User: The target is a glutaredoxin family protein from Burkholderiaceae.

Target sequence: MKRASGAPFVLYGRAWCHLCEDMRAELEPIAARHGLGVEWIDIDEDPLLEARYNERVPVLMLDGVELCQYRLDVRAVNAALDAREPRGR

Starting antibody Fv, numbered sequentially along each chain: VH: QVQLVQSGAEVKKPGASVKVSCKASGYNFLRYFTHWVRQAPGQRPEWMGWIYPFDGKAKYSQKFQDRVNLTRDTSASTVFMELINLRFEDTAIYYCIRAGAKLPWGQGTLVTVSS VL: EIVLTQSPLSLPVTLGQPASISCRSSQDLVDSQGNTYLNWFQQRPGQSPRRLIYKVSKRDSGVPDRFSGSGSGTDFTLRISRVEAEDIGVYYCMQSLKYPYTFGQGTRLEIK

Structure prediction before any mutation:
């Protein structure tokens, strides 16, 4: 069940990381408005995730695609959300 | 190997200031938050704040906000903690801590405030 | 700020016997995803603190399995199943949910 969830957004972070907390706080209301969940993953709990992401946290994924790192890119998030929905919405 | 090496012990008079250094090695210094915690003799540790070395942004505990300043020298991979208007109750061991796996701590710097 | 209260403050134990340390928080330590940010630190004589347990019950790498954490809500416990001589020191609970991060008063573990 590690990292497996119904949440389309996955946010990779680490302990005592304020950038990670900031990105999460900015993302959660956006995700909520679109009815989407956010899964927070501490990369230091898994040696493979630590090796993959290392210092590159926070990293935001939507449906397995990396959208941004370090700071929330609201334009990238909105574009990805638009692409999830049928055209003309 | 991750290391945080702090400057040596200091003795100060009340009203003076102190600047403690914390030199990082073995990791990407810019991309990990560095936290500061102090521990007075026989007392619990107290969180003082953090700095993000990439941009130098810092956050402080309200208790220390008017007296502490965190800075860094990116070319030396070093964080500095300056505490001004020292009081007797500021006598403590001051630690730097890197965020993330295992939360590595520096060895500590004893600051003694005495007249 | 979140207050953490430990008991006992001094804990004499016999080698090979279990030890148990309690920590109570002034408010729950739970984030929006249900994670609880209660940590346990060990400080051996003359050393920097070292984290043993995070998220209530997860051991850091290299921490012996005789250390375990439990609890929920505002009440938490650190257990040592069989105390060894190297376990002497002061143990702190600590919360990392909200700034300022805060520590309990500490529990001094001593061999009687």
């Amino acid at each position: 069940m590690k990292r497996a969830s119904g949440a389309p957004f996955v946010l990779y972070g680490r302990a005592w990381c304020h950038l990670c907390e900031d990105m999460r706080a900015e993302l959660e209301p956006i995700a909520a408005r679109h009815g989407l969940g956010v899964e927070w993953i501490d990369i230091d709990e898994d040696p493979l995730l630590e090796a993959r992401y290392n210092e590159r946290v926070p990293v935001l994924m939507l449906d397995g695609v990396e959208l941004c790192q370090y700071r929330l890119d609201v334009r990238a998030v909105n574009a990805a959300l638009d692409a999830r929905e049928p055209r003309g919405r | 190997q991750v290391q945080l090496v702090q400057s040596g012990a200091e003795v100060k008079k009340p009203g003076a200031s102190v600047k403690v250094s914390c030199k990082a090695s073995g990791y990407n210094f810019l991309r990990y938050f560095t936290h500061w915690v102090r521990q007075a003799p026989g007392q619990r540790p107290e969180w003082m704040g953090w700095i993000y070395p990439f941009d130098g942004k810092a956050k402080y505990s309200q208790k220390f906000q008017d007296r502490v300043n965190l800075t860094r020298d990116t070319s030396a991979s070093t964080v500095f903690m300056e505490l001004i208007n020292l009081r007797f109750e500021d006598t403590a061991i001051y630690y730097c801590i890197r965020a993330g796996a295992k939360l590595p701590w520096g060895q500590g710097t004893l600051v003694t405030v005495s007249s | 700020e979140i207050v953490l209260t430990q008991s006992p403050l001094s804990l004499p134990v016999t080698l090979g016997q279990p030890a148990s340390i309690s920590c109570r928080s002034s408010q729950d330590l739970v984030d929006s995803q249900g994670n609880t940010y209660l940590n346990w630190f060990q400080q051996r004589p003359g050393q920097s603190p070292r984290r043993l347990i995070y998220k209530v019950s997860k051991r850091d790498s290299g921490v012996p399995d005789r250390f375990s954490g439990s609890g929920s809500g505002t009440d938490f416990t650190l257990r040592i199943s069989r105390v060894e001589a190297e376990d002497i020191g002061v143990y702190y609970c600590m919360q990392s949910l909200k700034y300022p991060y805060t520590f309990g008063q500490g529990t001094r573990l001593e061999i009687k």

Expert: All structures and binding effects here are computed, not measured.

User: Does heavy R31L + light Q33N lose or gain affinity relative to the starting design?

Expert: It is predicted to lose a great deal, so the starting design remains the working design. Heavy R31 in CDR-H1 packs against target E55 and Y70, while light Q33 in CDR-L1 hydrogen-bonds to the backbone of target V38 and touches E39 and W40. Both replacements are shorter and may not reach, but the variant has no reliable modelled placement, and neither swap can be singled out.

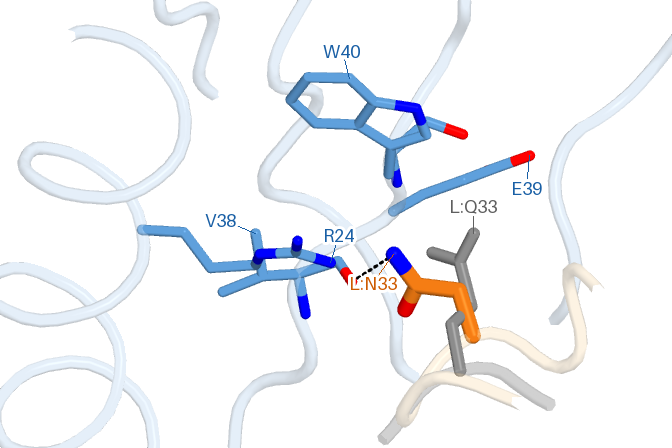
Light Q33N near target R24, V38, E39 and W40, with the old side chain gray, the new one orange and target residues blue. Dashes in these pictures mark polar contacts in a single prediction; only those that persist from model to model count as bonds in the text.

User: Briefly: heavy A101K and binding?

Expert: It improves predicted binding and joins the working design. Heavy A101 in CDR-H3 rests against target D44 and hydrogen-bonds to it through its own backbone. Lysine keeps all that and extends to target E50, packing against it and forming a salt bridge. A long, positive side chain seems well suited to this acidic patch.

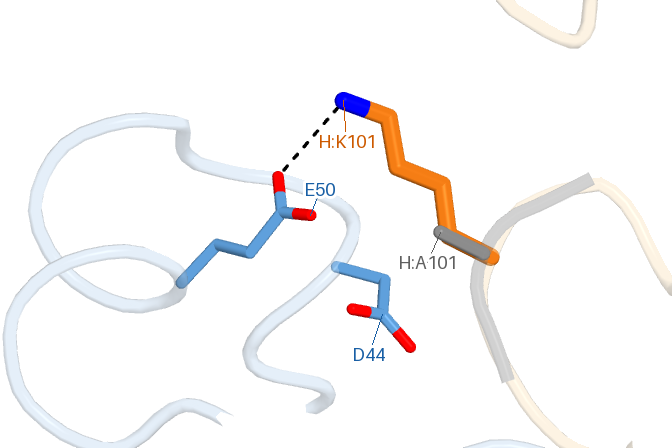
Heavy A101K with target D44 and E50.

User: How does heavy F33G change affinity for the target?

Expert: It is expected to lower it, so the swap is dropped. The heavy F33 ring in CDR-H1 covers target C17, H18 and L19, where a loop runs into a helix. Glycine makes no lasting contact there. Light Y99 picks up packing against target E21, but that apparently cannot make up for leaving this surface bare.

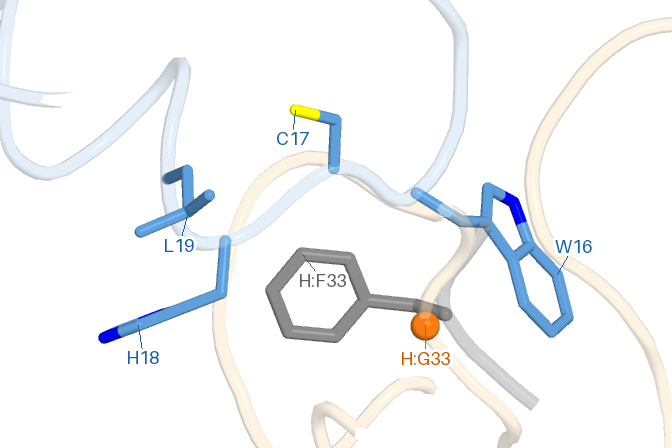
Heavy F33G with target W16, C17, H18 and L19.

User: Does light Y99G lose or gain affinity against the working design?

Expert: The prediction shows neither gain nor loss, and tyrosine stays. Light Y99 in CDR-L3 hydrogen-bonds to target E21, whereas glycine has no stable contact with the target. The bond seems to be worth little, perhaps because water can satisfy the glutamate just as well.

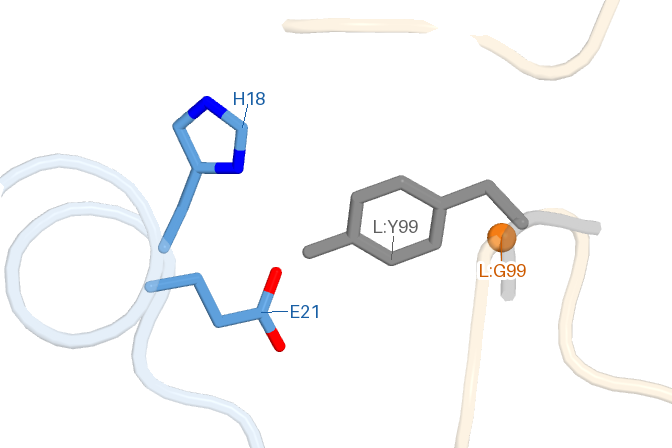
Light Y99G with target H18 and E21.

User: Briefly: light Y54N and binding?

Expert: It has essentially no predicted effect and is not adopted. Light Y54, a framework residue, lies against target E45, which the smaller asparagine only grazes. Light K55 and K58 already form salt bridges with E45, which may make the ring dispensable.

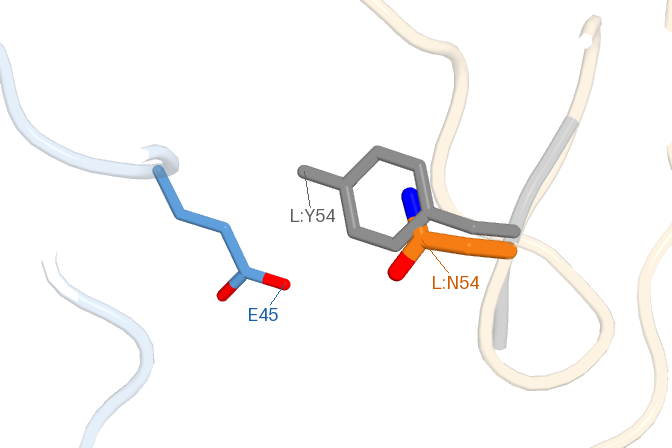
Light Y54N with target E45.

User: How does heavy I97L change affinity?

Expert: It lowers predicted affinity, so isoleucine stays. Heavy I97 in CDR-H3 is part of a pocket that both chains build around target W16. Leucine still touches the tryptophan, but light S96 no longer does. Since the two side chains are the same size, moving the branch point probably disturbs a close fit.

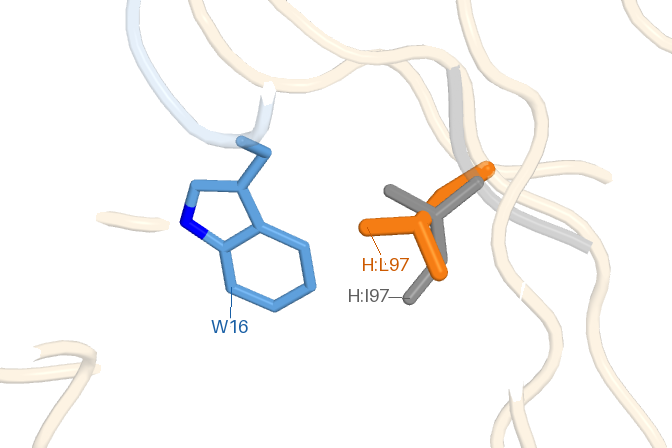
Heavy I97L with target W16.

User: Does heavy L103G + light Y54Q lose or gain affinity?

Expert: The computed loss is large, and both swaps are discarded. Heavy L103 in CDR-H3 also lines the pocket for target W16, and light Y54 sits against target E45. The variant settles into no trustworthy pose, so its contacts cannot be read. Because asparagine is tolerated at light 54, a hole beside W16 is the likelier cause, though neither swap is tested alone.

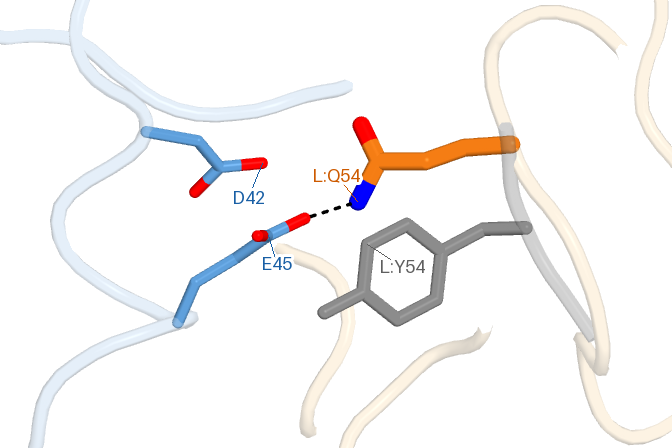
Light Y54Q with target D42 and E45.

User: Briefly: light Y99T and binding?

Expert: Modelled binding is about the same, and the working design is unchanged. Threonine gives up the tyrosine's hydrogen bond to target E21 and just brushes target H18. Together with the glycine result, this suggests that light 99 carries little of the interface.

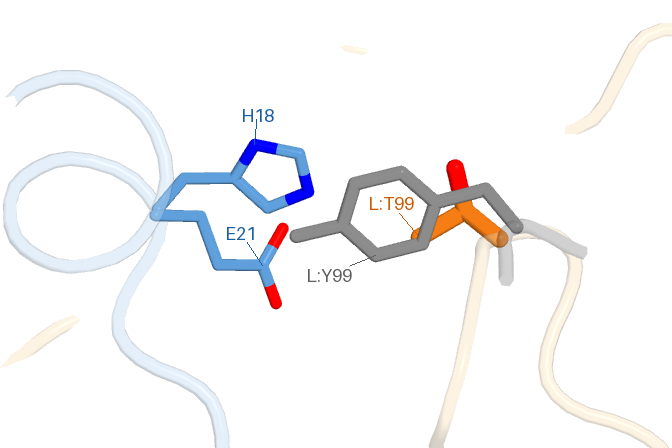
Light Y99T with target H18 and E21.

User: How does heavy R31W + light Y54R change affinity?

Expert: It is predicted to lower it sharply, so neither is kept. The swaps put a bulky ring where heavy R31 meets target E55 and Y70, and a positive charge where light Y54 meets target E45. Arginine might suit that glutamate, but it could also repel the nearby light K55 and K58. With no dependable model of the complex, the cause stays open.

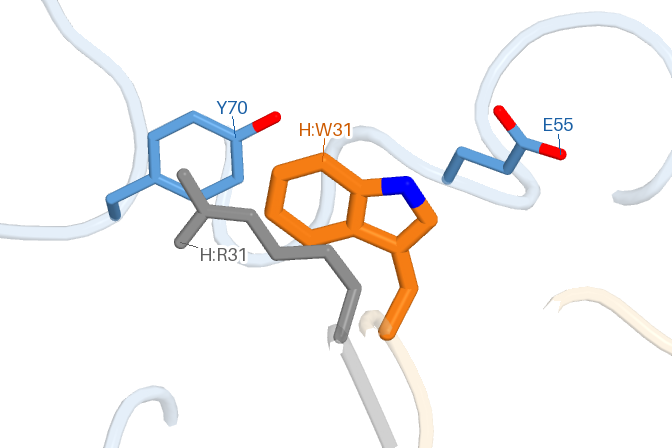
Heavy R31W with target E55 and Y70.

User: Does heavy A99N lose or gain affinity relative to the working design?

Expert: It gains predicted affinity and is carried forward alongside heavy A101K. Heavy A99 in CDR-H3 simply packs against target W16. Asparagine keeps that contact and adds hydrogen bonds to the backbone of target A15 and W16. Light F41 now meets the tryptophan too, although heavy Y32 loses its hydrogen bond to target N54. There seems to be room here for a larger side chain that engages more of the target loop.

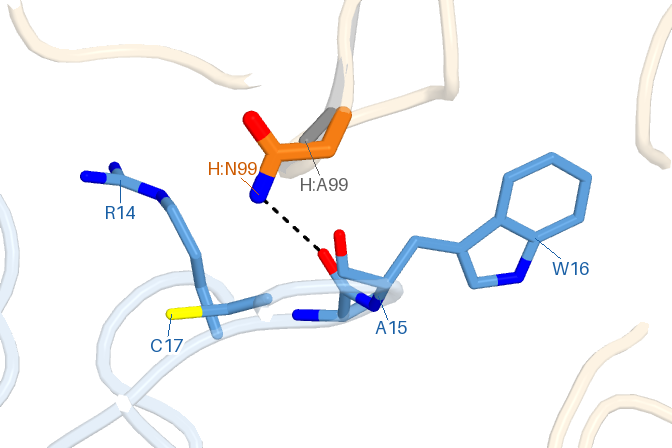
Heavy A99N with target R14, A15, W16 and C17.

User: Briefly: heavy R31F and binding?

Expert: It impairs modelled binding, so arginine stays. Phenylalanine still lies against target E55 but misses Y70, and the neighbouring heavy Y32 loses its own packing on E55. Arginine's flexible reach, and perhaps its charge near a glutamate, seem to fit better than a rigid ring.

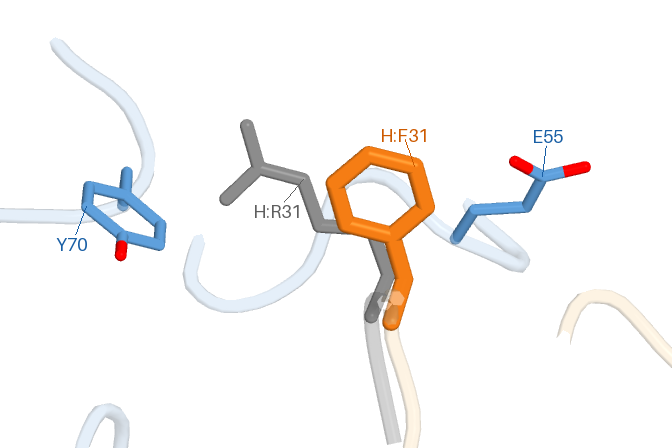
Heavy R31F with target E55 and Y70.

User: How does light N35S change affinity?

Expert: It is expected to leave it about unchanged and is not taken up. Light N35 in CDR-L1 only skims target W40, and serine makes no persistent contact. There is apparently little to lose at this fringe position.

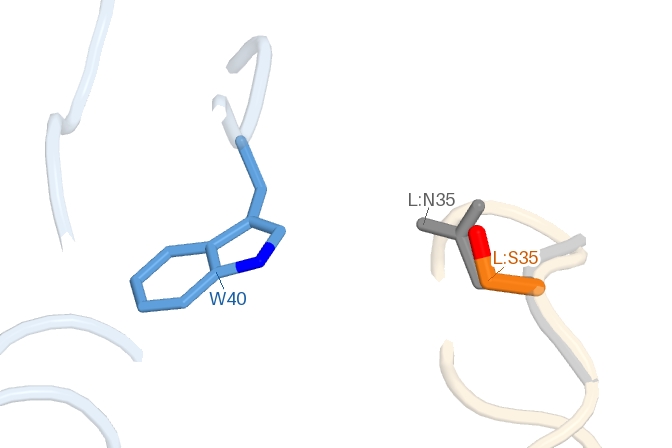
Light N35S with target W40.

User: Does heavy F33I lose or gain affinity?

Expert: It loses predicted affinity and is set aside. Isoleucine keeps phenylalanine's packing against target C17 and H18 but not L19. Heavy Y52 gains contact with target H18, and light Y99 with target E21, evidently without compensating. The likely problem is that isoleucine covers less surface and offers no polar interaction in exchange.

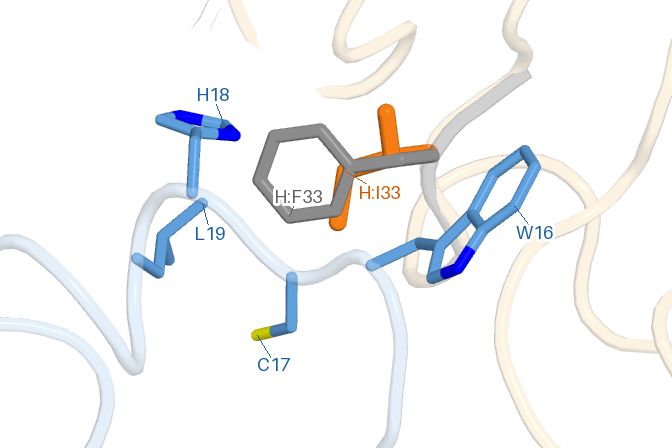
Heavy F33I with target W16, C17, H18 and L19.

User: Briefly: heavy F33Y + light S32Y and binding?

Expert: The pair impairs predicted binding, and the working design stands. Heavy Y33 still packs against target C17 and H18, but trades packing on L19 for a hydrogen bond to its backbone. In CDR-L1, light S32 hydrogen-bonds to target R24 and E28, whereas tyrosine bonds to the R24 backbone and leans against E28. Light Y37 also gains a hydrogen bond to target R24. These exchanges do not clearly explain the loss or show which swap causes it.

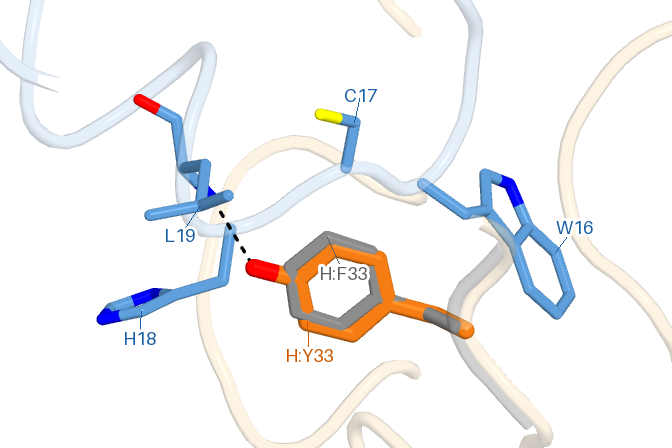
Heavy F33Y with target W16, C17, H18 and L19.

User: How does heavy R31Y change affinity?

Expert: It lowers computed affinity, so arginine is again retained. Like phenylalanine, tyrosine keeps contact with target E55 and loses Y70. Heavy Y32 again stops packing against target E55, though it recovers its hydrogen bond to N54. The repeated pattern suggests that a ring fits poorly here, with or without a hydroxyl.

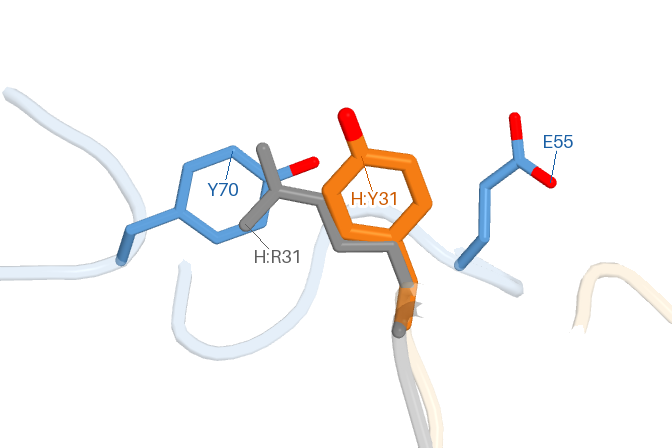
Heavy R31Y with target E55 and Y70.

User: Does heavy F33D + heavy N99M lose or gain affinity relative to the working design?

Expert: It is predicted to gain, and both swaps enter the working design. Heavy D33 gives up the ring's packing on target C17 and L19, but stays against H18 and hydrogen-bonds to both its side chain and its backbone. Aspartate often suits the start of a helix, where backbone NH groups need partners. Heavy M99 trades asparagine's hydrogen bonds to the target backbone for packing across R14, W16 and C17. Heavy Y52 gains contact with target H18, while light F41 leaves target W16.

The swaps may be complementary, with methionine covering target C17 as aspartate supplies the polar contacts that glycine and isoleucine cannot. Neither is tested alone, so the credit belongs to the pair.

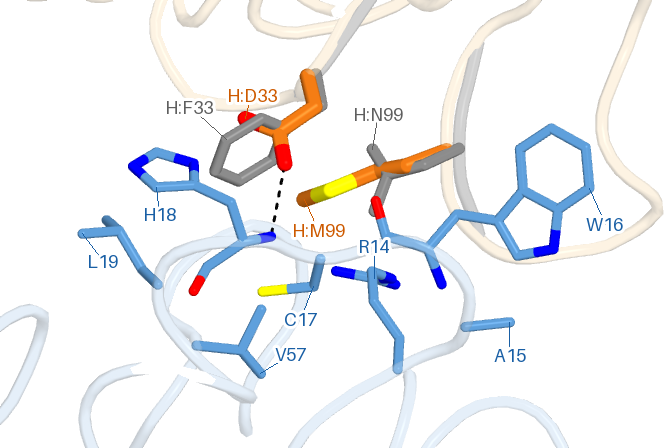
Heavy N99M + heavy F33D with target R14, A15, W16, C17, H18 and L19.

User: Which design comes out best overall?

Expert: The one carrying heavy F33D + A99M + A101K, with the light chain unchanged. It is predicted to bind far better than the starting design, and its interface is modelled with confidence.

Final sequence: VH: QVQLVQSGAEVKKPGASVKVSCKASGYNFLRYDTHWVRQAPGQRPEWMGWIYPFDGKAKYSQKFQDRVNLTRDTSASTVFMELINLRFEDTAIYYCIRMGKKLPWGQGTLVTVSS VL: EIVLTQSPLSLPVTLGQPASISCRSSQDLVDSQGNTYLNWFQQRPGQSPRRLIYKVSKRDSGVPDRFSGSGSGTDFTLRISRVEAEDIGVYYCMQSLKYPYTFGQGTRLEIK

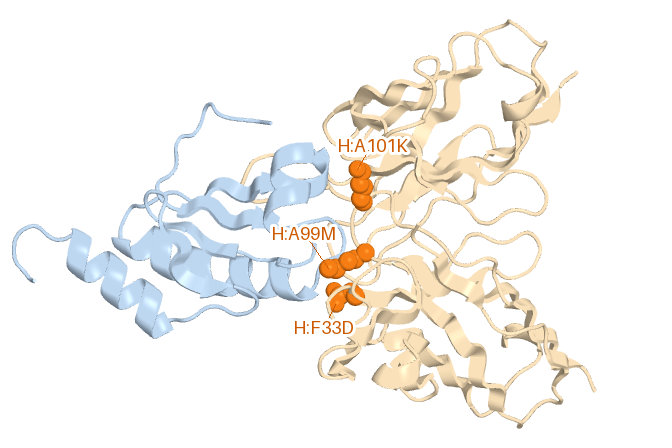
The whole final complex, with the target pale blue, the binder pale orange and side chains that differ from the start as orange spheres.

User: What does this target want from a binder?

Expert: The predictions favor a close-fitting pocket around target W16, lined by heavy H35, I97, M99 and L103 and light M94, S96 and Y101. Heavy 97 prefers isoleucine to leucine, while heavy 99 does better with more than alanine: asparagine, or methionine when paired with heavy D33. Heavy 33 should engage the region around target H18, through phenylalanine's broad packing or, in that same pair, aspartate's hydrogen bonds.

Around the pocket, they favor lysine at heavy 101 for target E50 and arginine at heavy 31 for target E55 and Y70. The best design also retains salt bridges from light K55 and K58 to target E45, light D31 to target R24 and heavy D55 to target R71, though no round tests them. Light 35, 54 and 99 tolerate the smaller residues tried singly, without benefit.

The predictions argue against aromatic rings at heavy 31, and against shrinking heavy 33 with nothing to replace its contacts. Stripping the side chain from heavy 103 also looks risky, although that evidence comes only from a paired swap.